Antibody substitutions against a HigA family antidote protein

The target was a bacterial addiction module antidote protein of the HigA family: MAHDLIELSTPGEVLKEEFLDPLGITSYALAKAIFVDPPRIASIIKGSRKITADTALRFSRFFGNSAGFWMNMQTRYDLETQEEEKHEDLSKIHLYHTAS

The starting binder was an antibody Fv: VH: EVQLVQSGAEVKKPGESLKISCKGSGYTFTYFGIAWVRQMPGKGLEWMGMIDPYIGLIRYSPSFQGQVTISADKSITTAYLQWSSLKASDTAMYYCARRRREGGIALDYWGQGTLVTVSS VL: DIVMTQTPLSSPVTLGQPASISCRSSQSIVDSDGIIKLSWLQQRPGQPPRLLIYKLSNRFSGVPDRFSGSGAGTDFTLKISRVEAEDVGVYYCMQAQFYPWTFGGGTKVEIK

Backbone model:
């Protein structure tokens, strides 16, 4: 199953593989450069912490891409993983009907 | 099965524009990136750049920055490579390849190639 | 740019005998988690490249176990334990740690 995995890359994996590693920037150096505690960046990379609006704005200033890039990626990830994880529960919810 | 099907061979003159395509099927298109790789006649492989259609990220090799445009249309699971003005030195085979992030970033499936010939 | 230097340029091999292809990176291609971002590709005559090995030593799906990858430091090796006629082609190493991603110059394996 190695060639078509169903798992999405986490926003932290994107940060690490597409930004930090290719630029030779450590998570510690990033944290210092954007004035956040290093555990925040480490947790994001591990996938245990979400990218919040505050973090997205700081990443935007440092990397030069939009804050929306980071927020949209996090939102899409959350929706797709939650839809998969909670499919049975969500399937019990019926579309609202207007009163007739 | 995973397939990347590229548009057919092209014969062009210097100064003409060109857009070649790479259509992915048999997998969820937005879960993987698409890289473009050039192989000049009798030569090795050169990474031109890539697009990740899920996150909207486009990267170019410095050698190709400003020389080509990489894009994708998610609705038809197709990536594109285009030139605004071809040169004779653009004569080459052009491959697209599916880029996976997991597994140490590898190019796992490749298109059949598009031969582009630019001559006066 | 990371320079990937492959040797030999050409490797004529008797059928059934082993082949060994070397690739050297101009600097470390190990990520912060210790993962070595090196892959090996095979290009048979007249065909597109195909993935053989990723992450230094992991065989891609459908690749025979006669292919193996290894390495230490900046020196990496692809081995074919028993060369078959279908193994004729050009082999490339590729690094994906730093942009731009770069390939080795290629090693042609042929039957003598």
């Amino acid at each position: 199953m190695a060639h078509d995995l169903i798992e999405l890359s986490t926003p932290g994996e994107v940060l690490k593989e597409e930004f930090l590693d290719p630029l030779g920037i450590t998570s510690y150096a990033l944290a210092k450069a954007i004035f956040v505690d290093p555990p925040r960046i480490a947790s994001i990379i591990k996938g245990s912490r979400k990218i919040t609006a505050d973090t997205a704005l700081r990443f935007s200033r440092f990397f030069g891409n939009s804050a929306g890039f980071w927020m949209n990626m996090q939102t899409r990830y959350d929706l797709e993983t939650q839809e998969e994880e909670k499919h049975e529960d969500l399937s019990k919810i019926h579309l609202y009907h207007t009163a007739s | 099965e995973v397939q990347l099907v590229q548009s057919g061979a092209e014969v062009k003159k210097p100064g003409e524009s060109l857009k070649i395509s790479c259509k992915g099927s048999g997998y969820t298109f937005t879960y993987f990136g698409i890289a473009w790789v050039r192989q000049m006649p009798g030569k090795g492989l050169e990474w031109m750049g890539m697009i990740d259609p899920y996150i909207g990220l486009i990267r170019y090799s410095p050698s190709f920055q400003g020389q080509v445009t990489i894009s994708a249309d998610k609705s038809i699971t197709t990536a594109y490579l285009q030139w605004s003005s071809l040169k004779a030195s653009d004569t080459a085979m052009y491959y697209c390849a599916r880029r996976r992030r997991e597994g140490g970033i590898a190019l796992d499936y490749w298109g059949q190639g598009t031969l582009v010939t630019v001559s006066s | 740019d990371i320079v990937m230097t492959q040797t030999p340029l050409s490797s004529p091999v008797t059928l059934g005998q082993p082949a060994s292809i070397s690739c050297r990176s101009s600097q470390s291609i190990v990520d912060s988690d210790g993962i070595i971002k090196l892959s090996w590709l095979q290009q048979r005559p007249g065909q597109p490249p195909r993935l053989l090995i990723y992450k230094l030593s992991n065989r891609f799906s459908g690749v025979p176990d006669r292919f193996s990858g290894s390495g230490a430091g900046t020196d990496f090796t692809l081995k074919i334990s028993r060369v078959e006629a279908e193994d004729v082609g050009v082999y490339y190493c590729m690094q994906a740690q730093f942009y731009p991603w770069t390939f080795g110059g290629g090693t042609k394996v042929e039957i003598k």

Binder residues carry the prefix H: for the heavy chain or L: for the light chain, and target residues have none. Numbering is sequential along each chain.

The site comprised target residues D4 to T10, a helical stretch from E13 to P22, and F69, M73, R76 and E80. It mixed many acidic side chains with hydrophobic ones and the basic K16 and R76. All structures and outcomes here came from prediction rather than measurement, and real binding may differ. Each round was built on and compared with the best design so far, called the reference.

1. T to H at position H:28 and E to K at position H:102 together scored far above the starting design. H:E102, in CDR-H3, had placed a negative charge near target E13. The lysine formed a salt bridge there and lay against I6 and E7, while neither residue at H:28 made a steady contact. Turning repulsion into attraction was the likely explanation, although the substitutions were not separated. Both were carried forward.

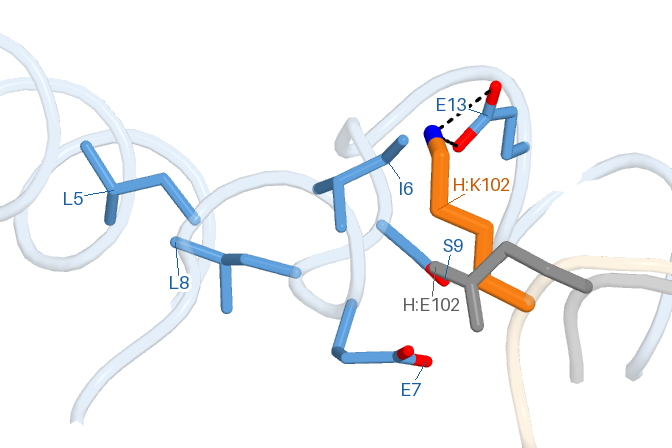
E to K at position H:102, with the old side chain in gray, the new one in orange and target residues, including I6, E7 and E13, in blue. These views use one predicted model apiece and draw its polar contacts as dashes; the text follows the consensus of the predictions, so the two can differ.

2. Y to L at position H:54 was predicted to be advantageous and joined the reference. This CDR-H2 tyrosine had touched target L8 and R76, whereas leucine kept only R76. Elsewhere, H:Y31 gained contact with L5, H:I55 with V14 and H:L57 with F69. The smaller side chain may have let its neighbours settle onto these hydrophobic residues.

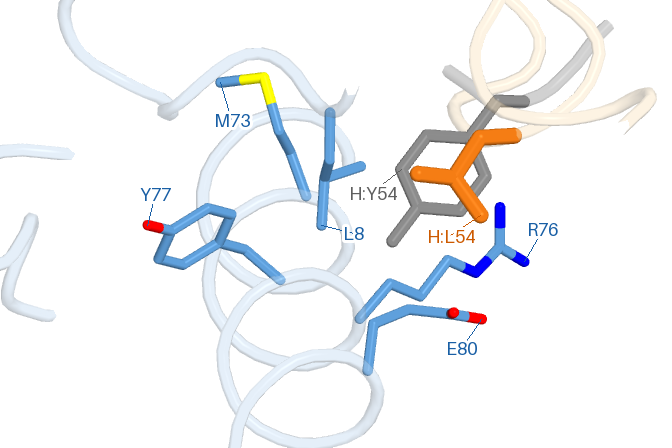
Y to L at position H:54, with target L8, M73, R76, Y77 and E80.

3. With Y to R at position H:31 and S to P at position L:32, the design ranked lower and was set aside. H:Y31, in CDR-H1, had rested against target D4, L5, E7 and L8 and hydrogen-bonded to E80. Arginine made salt bridges with E80 and E84 but retained only L8 as a packing partner. In CDR-L1, proline removed the serine's hydrogen bond to D21. Either loss could have outweighed the new charge pairs.

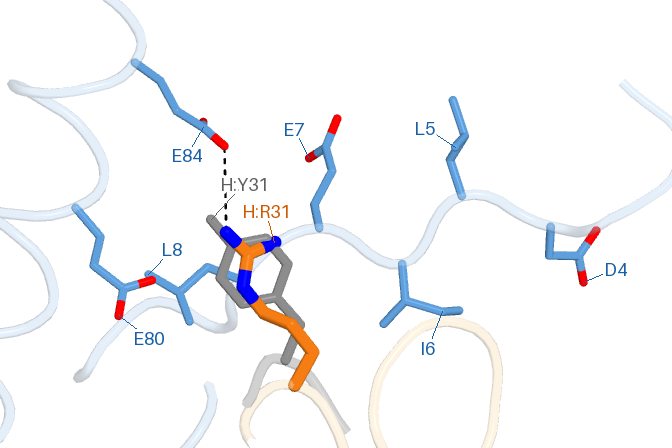
Y to R at position H:31, with target D4 to L8, E80 and E84.

4. I to Y at position H:55 and D to Y at position L:33 were predicted to be tolerated, ranking about level with the reference, which stayed unchanged. H:I55 had covered target V14, F69 and M73. Tyrosine gave up F69 but reached R76, Y77 and S9, hydrogen-bonding to the S9 backbone. L:Y33 leaned on K16 where aspartate had formed a salt bridge. Gains and losses may have cancelled.

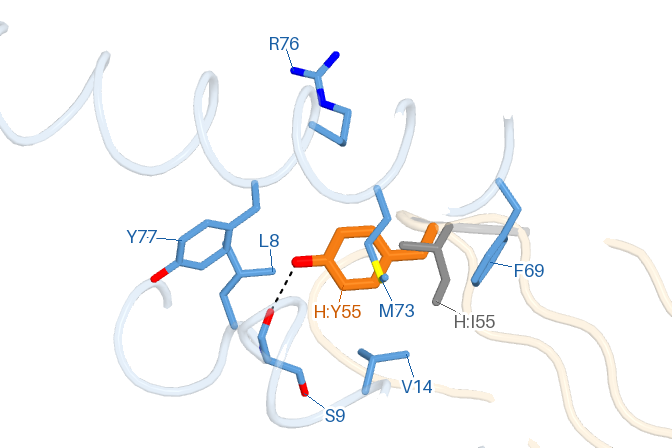
I to Y at position H:55, with target residues including S9, V14, F69 and M73.

5. Y to D at position H:31 and Q to F at position L:97 scored far below the reference. Aspartate replaced the tyrosine's broad packing with a hydrogen bond to target H3 and brought negative charge to an acidic patch. In CDR-L3, phenylalanine touched D21 but could not supply the glutamine's hydrogen bond to its backbone. The salt bridge between H:R100 and E7 also disappeared. This round could not divide the blame, and neither substitution was kept.

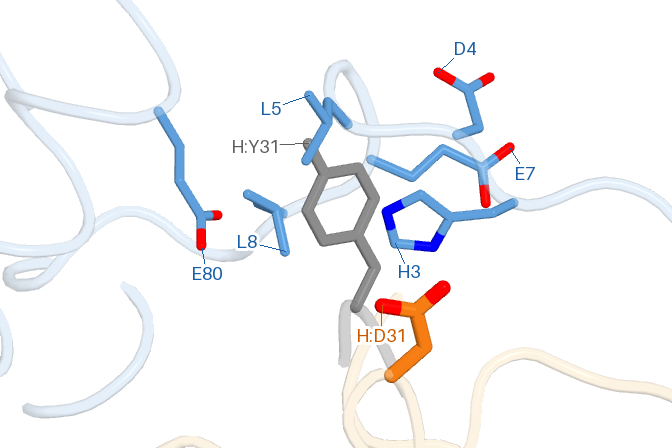
Y to D at position H:31, with target H3, D4, L5, E7, L8 and E80.

6. R to S at position H:101, made alone, was predicted to weaken binding greatly and was dropped. This CDR-H3 arginine had hydrogen-bonded to target S9, lain along S9, E17 and E18, and formed a salt bridge with E18. Serine offered only a hydrogen bond from its backbone to S9. The position appeared to need both reach and positive charge.

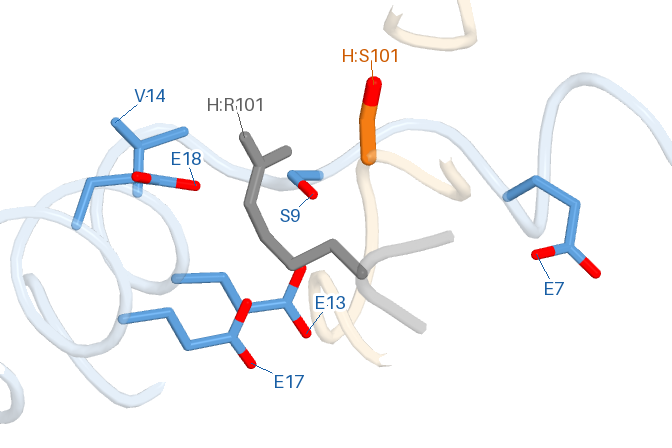
R to S at position H:101, with target residues including S9, E17 and E18.

7. Y to M at position H:31 with S to K at position L:32 ranked far lower, so the reference stood. Methionine held on to target L8 alone, having neither a ring to spread over the patch nor a hydroxyl for E80. L:K32 lost the hydrogen bond to D21 and only grazed target S27. The binder also shifted on the target, making the cause harder to assign.

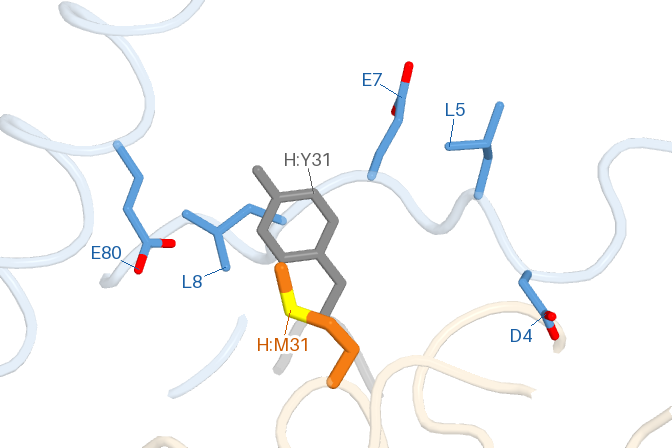
Y to M at position H:31, with target D4, L5, E7, L8 and E80.

8. F to M at position H:32 and L to T at position H:57 were predicted to be damaging as a pair and were not kept. Methionine preserved the phenylalanine's contact with target E7. H:L57 had spanned E18 and F69, but the shorter, more polar threonine reached only F69. That was the clearest loss, though a cost at H:32 could not be excluded.

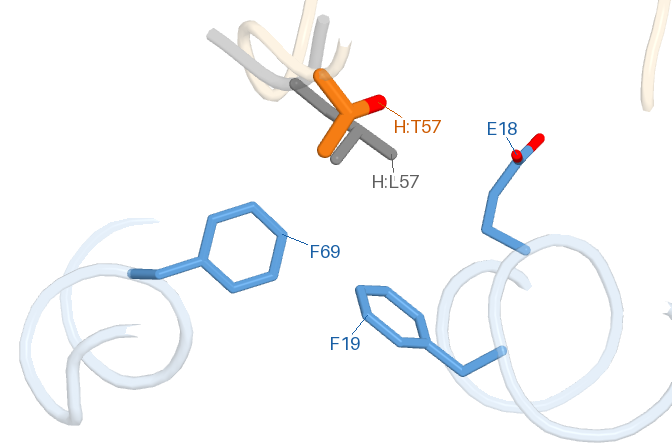
L to T at position H:57, with target E18, F19 and F69.

9. The variant with Y to W at position H:31 and R to Q at position H:101 scored far below the reference and was discarded. Tryptophan reproduced most of the tyrosine's contacts, including the hydrogen bond to target E80, but missed E7. Glutamine hydrogen-bonded to E18 without a salt bridge and lost S9 and E17. The result fitted the need for arginine suggested by round 6, leaving tryptophan's own effect unknown.

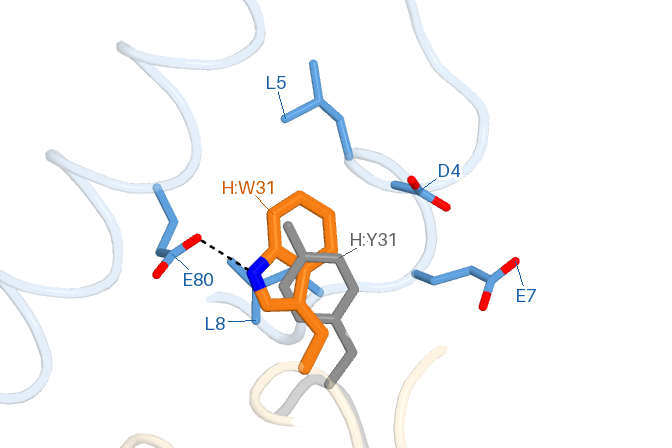
Y to W at position H:31, with target D4, L5, E7, L8 and E80.

10. K to M at position H:102 and Y to A at position L:99 were predicted to weaken binding sharply, and neither was retained. Methionine, similar in shape to lysine but uncharged, still touched target E7 but lost the E13 salt bridge and a hydrogen bond to the L8 backbone. L:Y99 had hydrogen-bonded to E18 and rested on P22, while alanine made only a backbone hydrogen bond with P22. Both CDR3 loops thus lost a link to a glutamate, and both losses may have mattered.

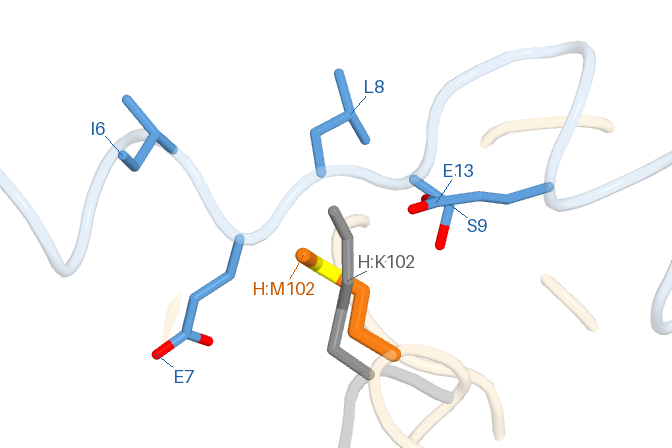
K to M at position H:102, with target I6 to S9 and E13.

11. On its own, Y to D at position H:31 ranked far lower and was not adopted. Aspartate merely brushed target E7, abandoning the tyrosine's other contacts, and H:R101 lost its salt bridge with E18. This substitution was therefore enough for a large drop like that in round 5. A short acid probably covered L5 and L8 poorly and was repelled by D4, E7 and E80.

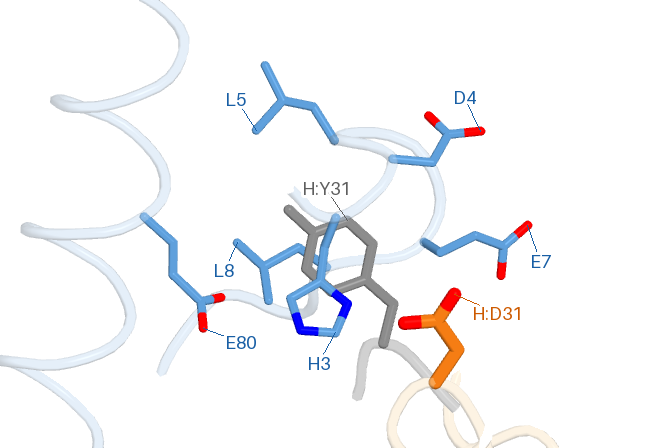
Y to D at position H:31, with target residues including L5, E7, L8 and E80.

12. F to I at position H:32 and Q to P at position L:97 scored about the same as the reference and did not replace it. Isoleucine maintained contact with target E7, suggesting that H:32 did not require a ring. Proline lost the hydrogen bond to the D21 backbone and only skimmed D21 and P22. Meanwhile L:F98 moved from P22 to D21, and H:R99 gained a salt bridge with E17, which may have compensated.

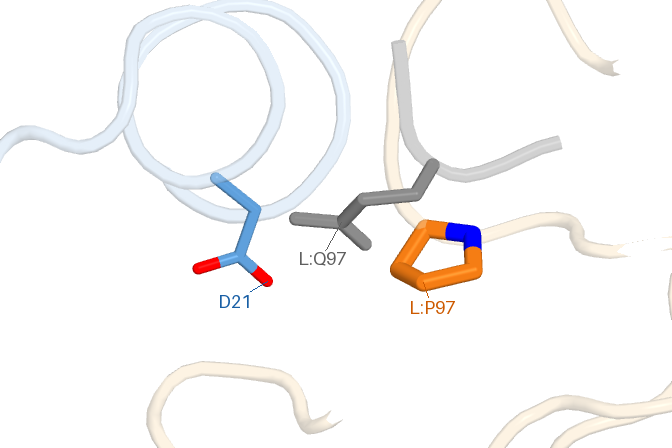
Q to P at position L:97, with target D21.

13. H to T at position H:28 and Q to L at position L:97 were predicted to strengthen binding, and both entered the reference. The histidine had scarcely reached target E80, whereas the restored threonine sat against D4 and hydrogen-bonded to it through backbone and side chain. Leucine exchanged the glutamine's hydrogen bond for packing against D21. Either change could have supplied the gain.

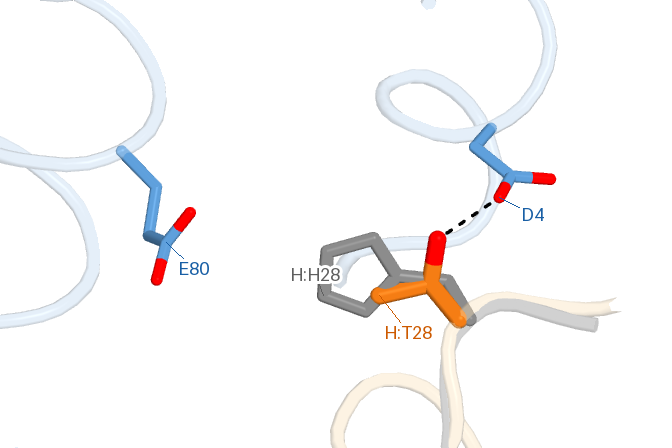
H to T at position H:28, with target D4 and E80.

14. R to T at position H:101 with Y to L at position L:99 ranked far lower and was set aside. The binder could not be placed reliably, so there were no new contacts to interpret. Both original side chains had engaged target E18, and removing them together plausibly undermined that part of the interface.

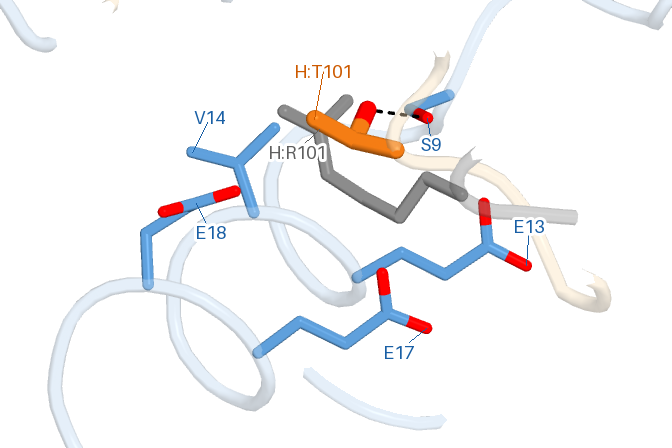
R to T at position H:101, with target S9, E13, V14, E17 and E18.

15. T to K at position H:28 and Y to R at position H:31 were predicted to be tolerated, with no clear change in rank, and the reference was kept. Lysine traded the contacts with target D4 for a salt bridge with E80. Arginine also paired with E80, touched I6 and L8, and hydrogen-bonded to the I6 backbone. Charge pairing may have offset the lost aromatic packing. Arginine had fared worse in round 3, but with a different partner substitution and reference.

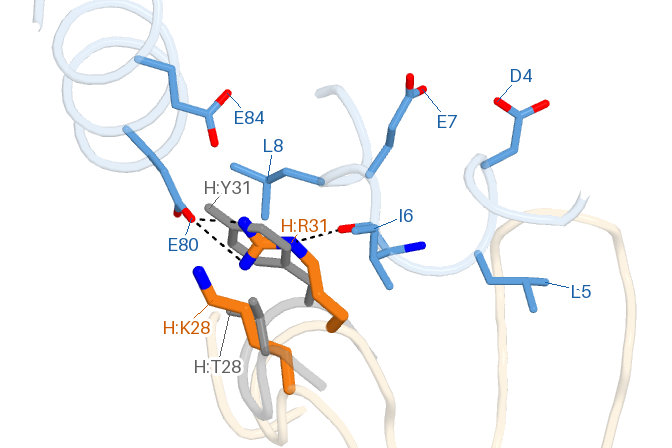
Y to R at position H:31 and T to K at position H:28, with target D4 to L8, E80 and E84.

16. Y to D at position H:31 and R to K at position H:99 scored below the reference and were dropped. Lysine preserved the arginine's salt bridge with target E18. Aspartate held none of the tyrosine's contacts, and H:T28 lost its packing and side-chain hydrogen bond with D4. Given round 11, aspartate was the likelier cause, although the contacts did not explain the smaller penalty here.

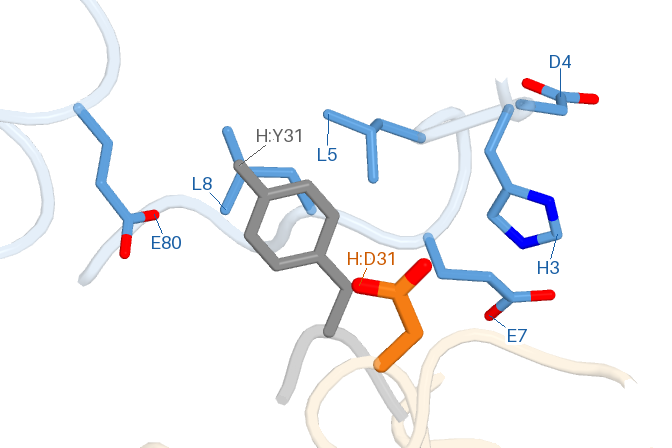
Y to D at position H:31, with target residues including D4, L5, L8 and E80.

The best design came from round 13 and ranked far above the start, differing from it by H:L54, H:K102 and L:L97. Its interface was predicted with confidence, and its sequence was: VH: EVQLVQSGAEVKKPGESLKISCKGSGYTFTYFGIAWVRQMPGKGLEWMGMIDPLIGLIRYSPSFQGQVTISADKSITTAYLQWSSLKASDTAMYYCARRRRKGGIALDYWGQGTLVTVSS VL: DIVMTQTPLSSPVTLGQPASISCRSSQSIVDSDGIIKLSWLQQRPGQPPRLLIYKLSNRFSGVPDRFSGSGAGTDFTLKISRVEAEDVGVYYCMQALFYPWTFGGGTKVEIK

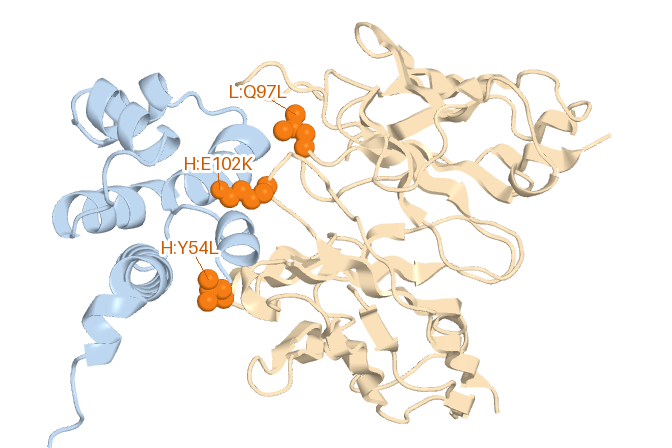
The final complex, with the target in pale blue, the binder in pale orange and side chains that differ from the start as orange spheres.

The predictions favored a positively charged CDR-H3 against the target's glutamates. Arginine at H:101, reaching S9, E17 and E18, had the most direct support. Lysine at H:102 paired with E13, while H:R99 and H:R100 met E18 and E7. At H:31, they favored tyrosine, which covered the D4 to L8 patch and hydrogen-bonded to E80, though arginine was tolerated alongside H:K28.

Around this core, leucine was preferred to tyrosine at H:54. Paired substitutions gave less direct support to threonine at H:28, leucine at H:57 and L:97, serine at L:32 and tyrosine at L:99, and suggested some freedom at H:32, H:55 and L:33. The predictions disfavored acidic side chains at H:31 and probably H:102, shorter neutral residues at H:101, and combinations that stripped away contacts with E18.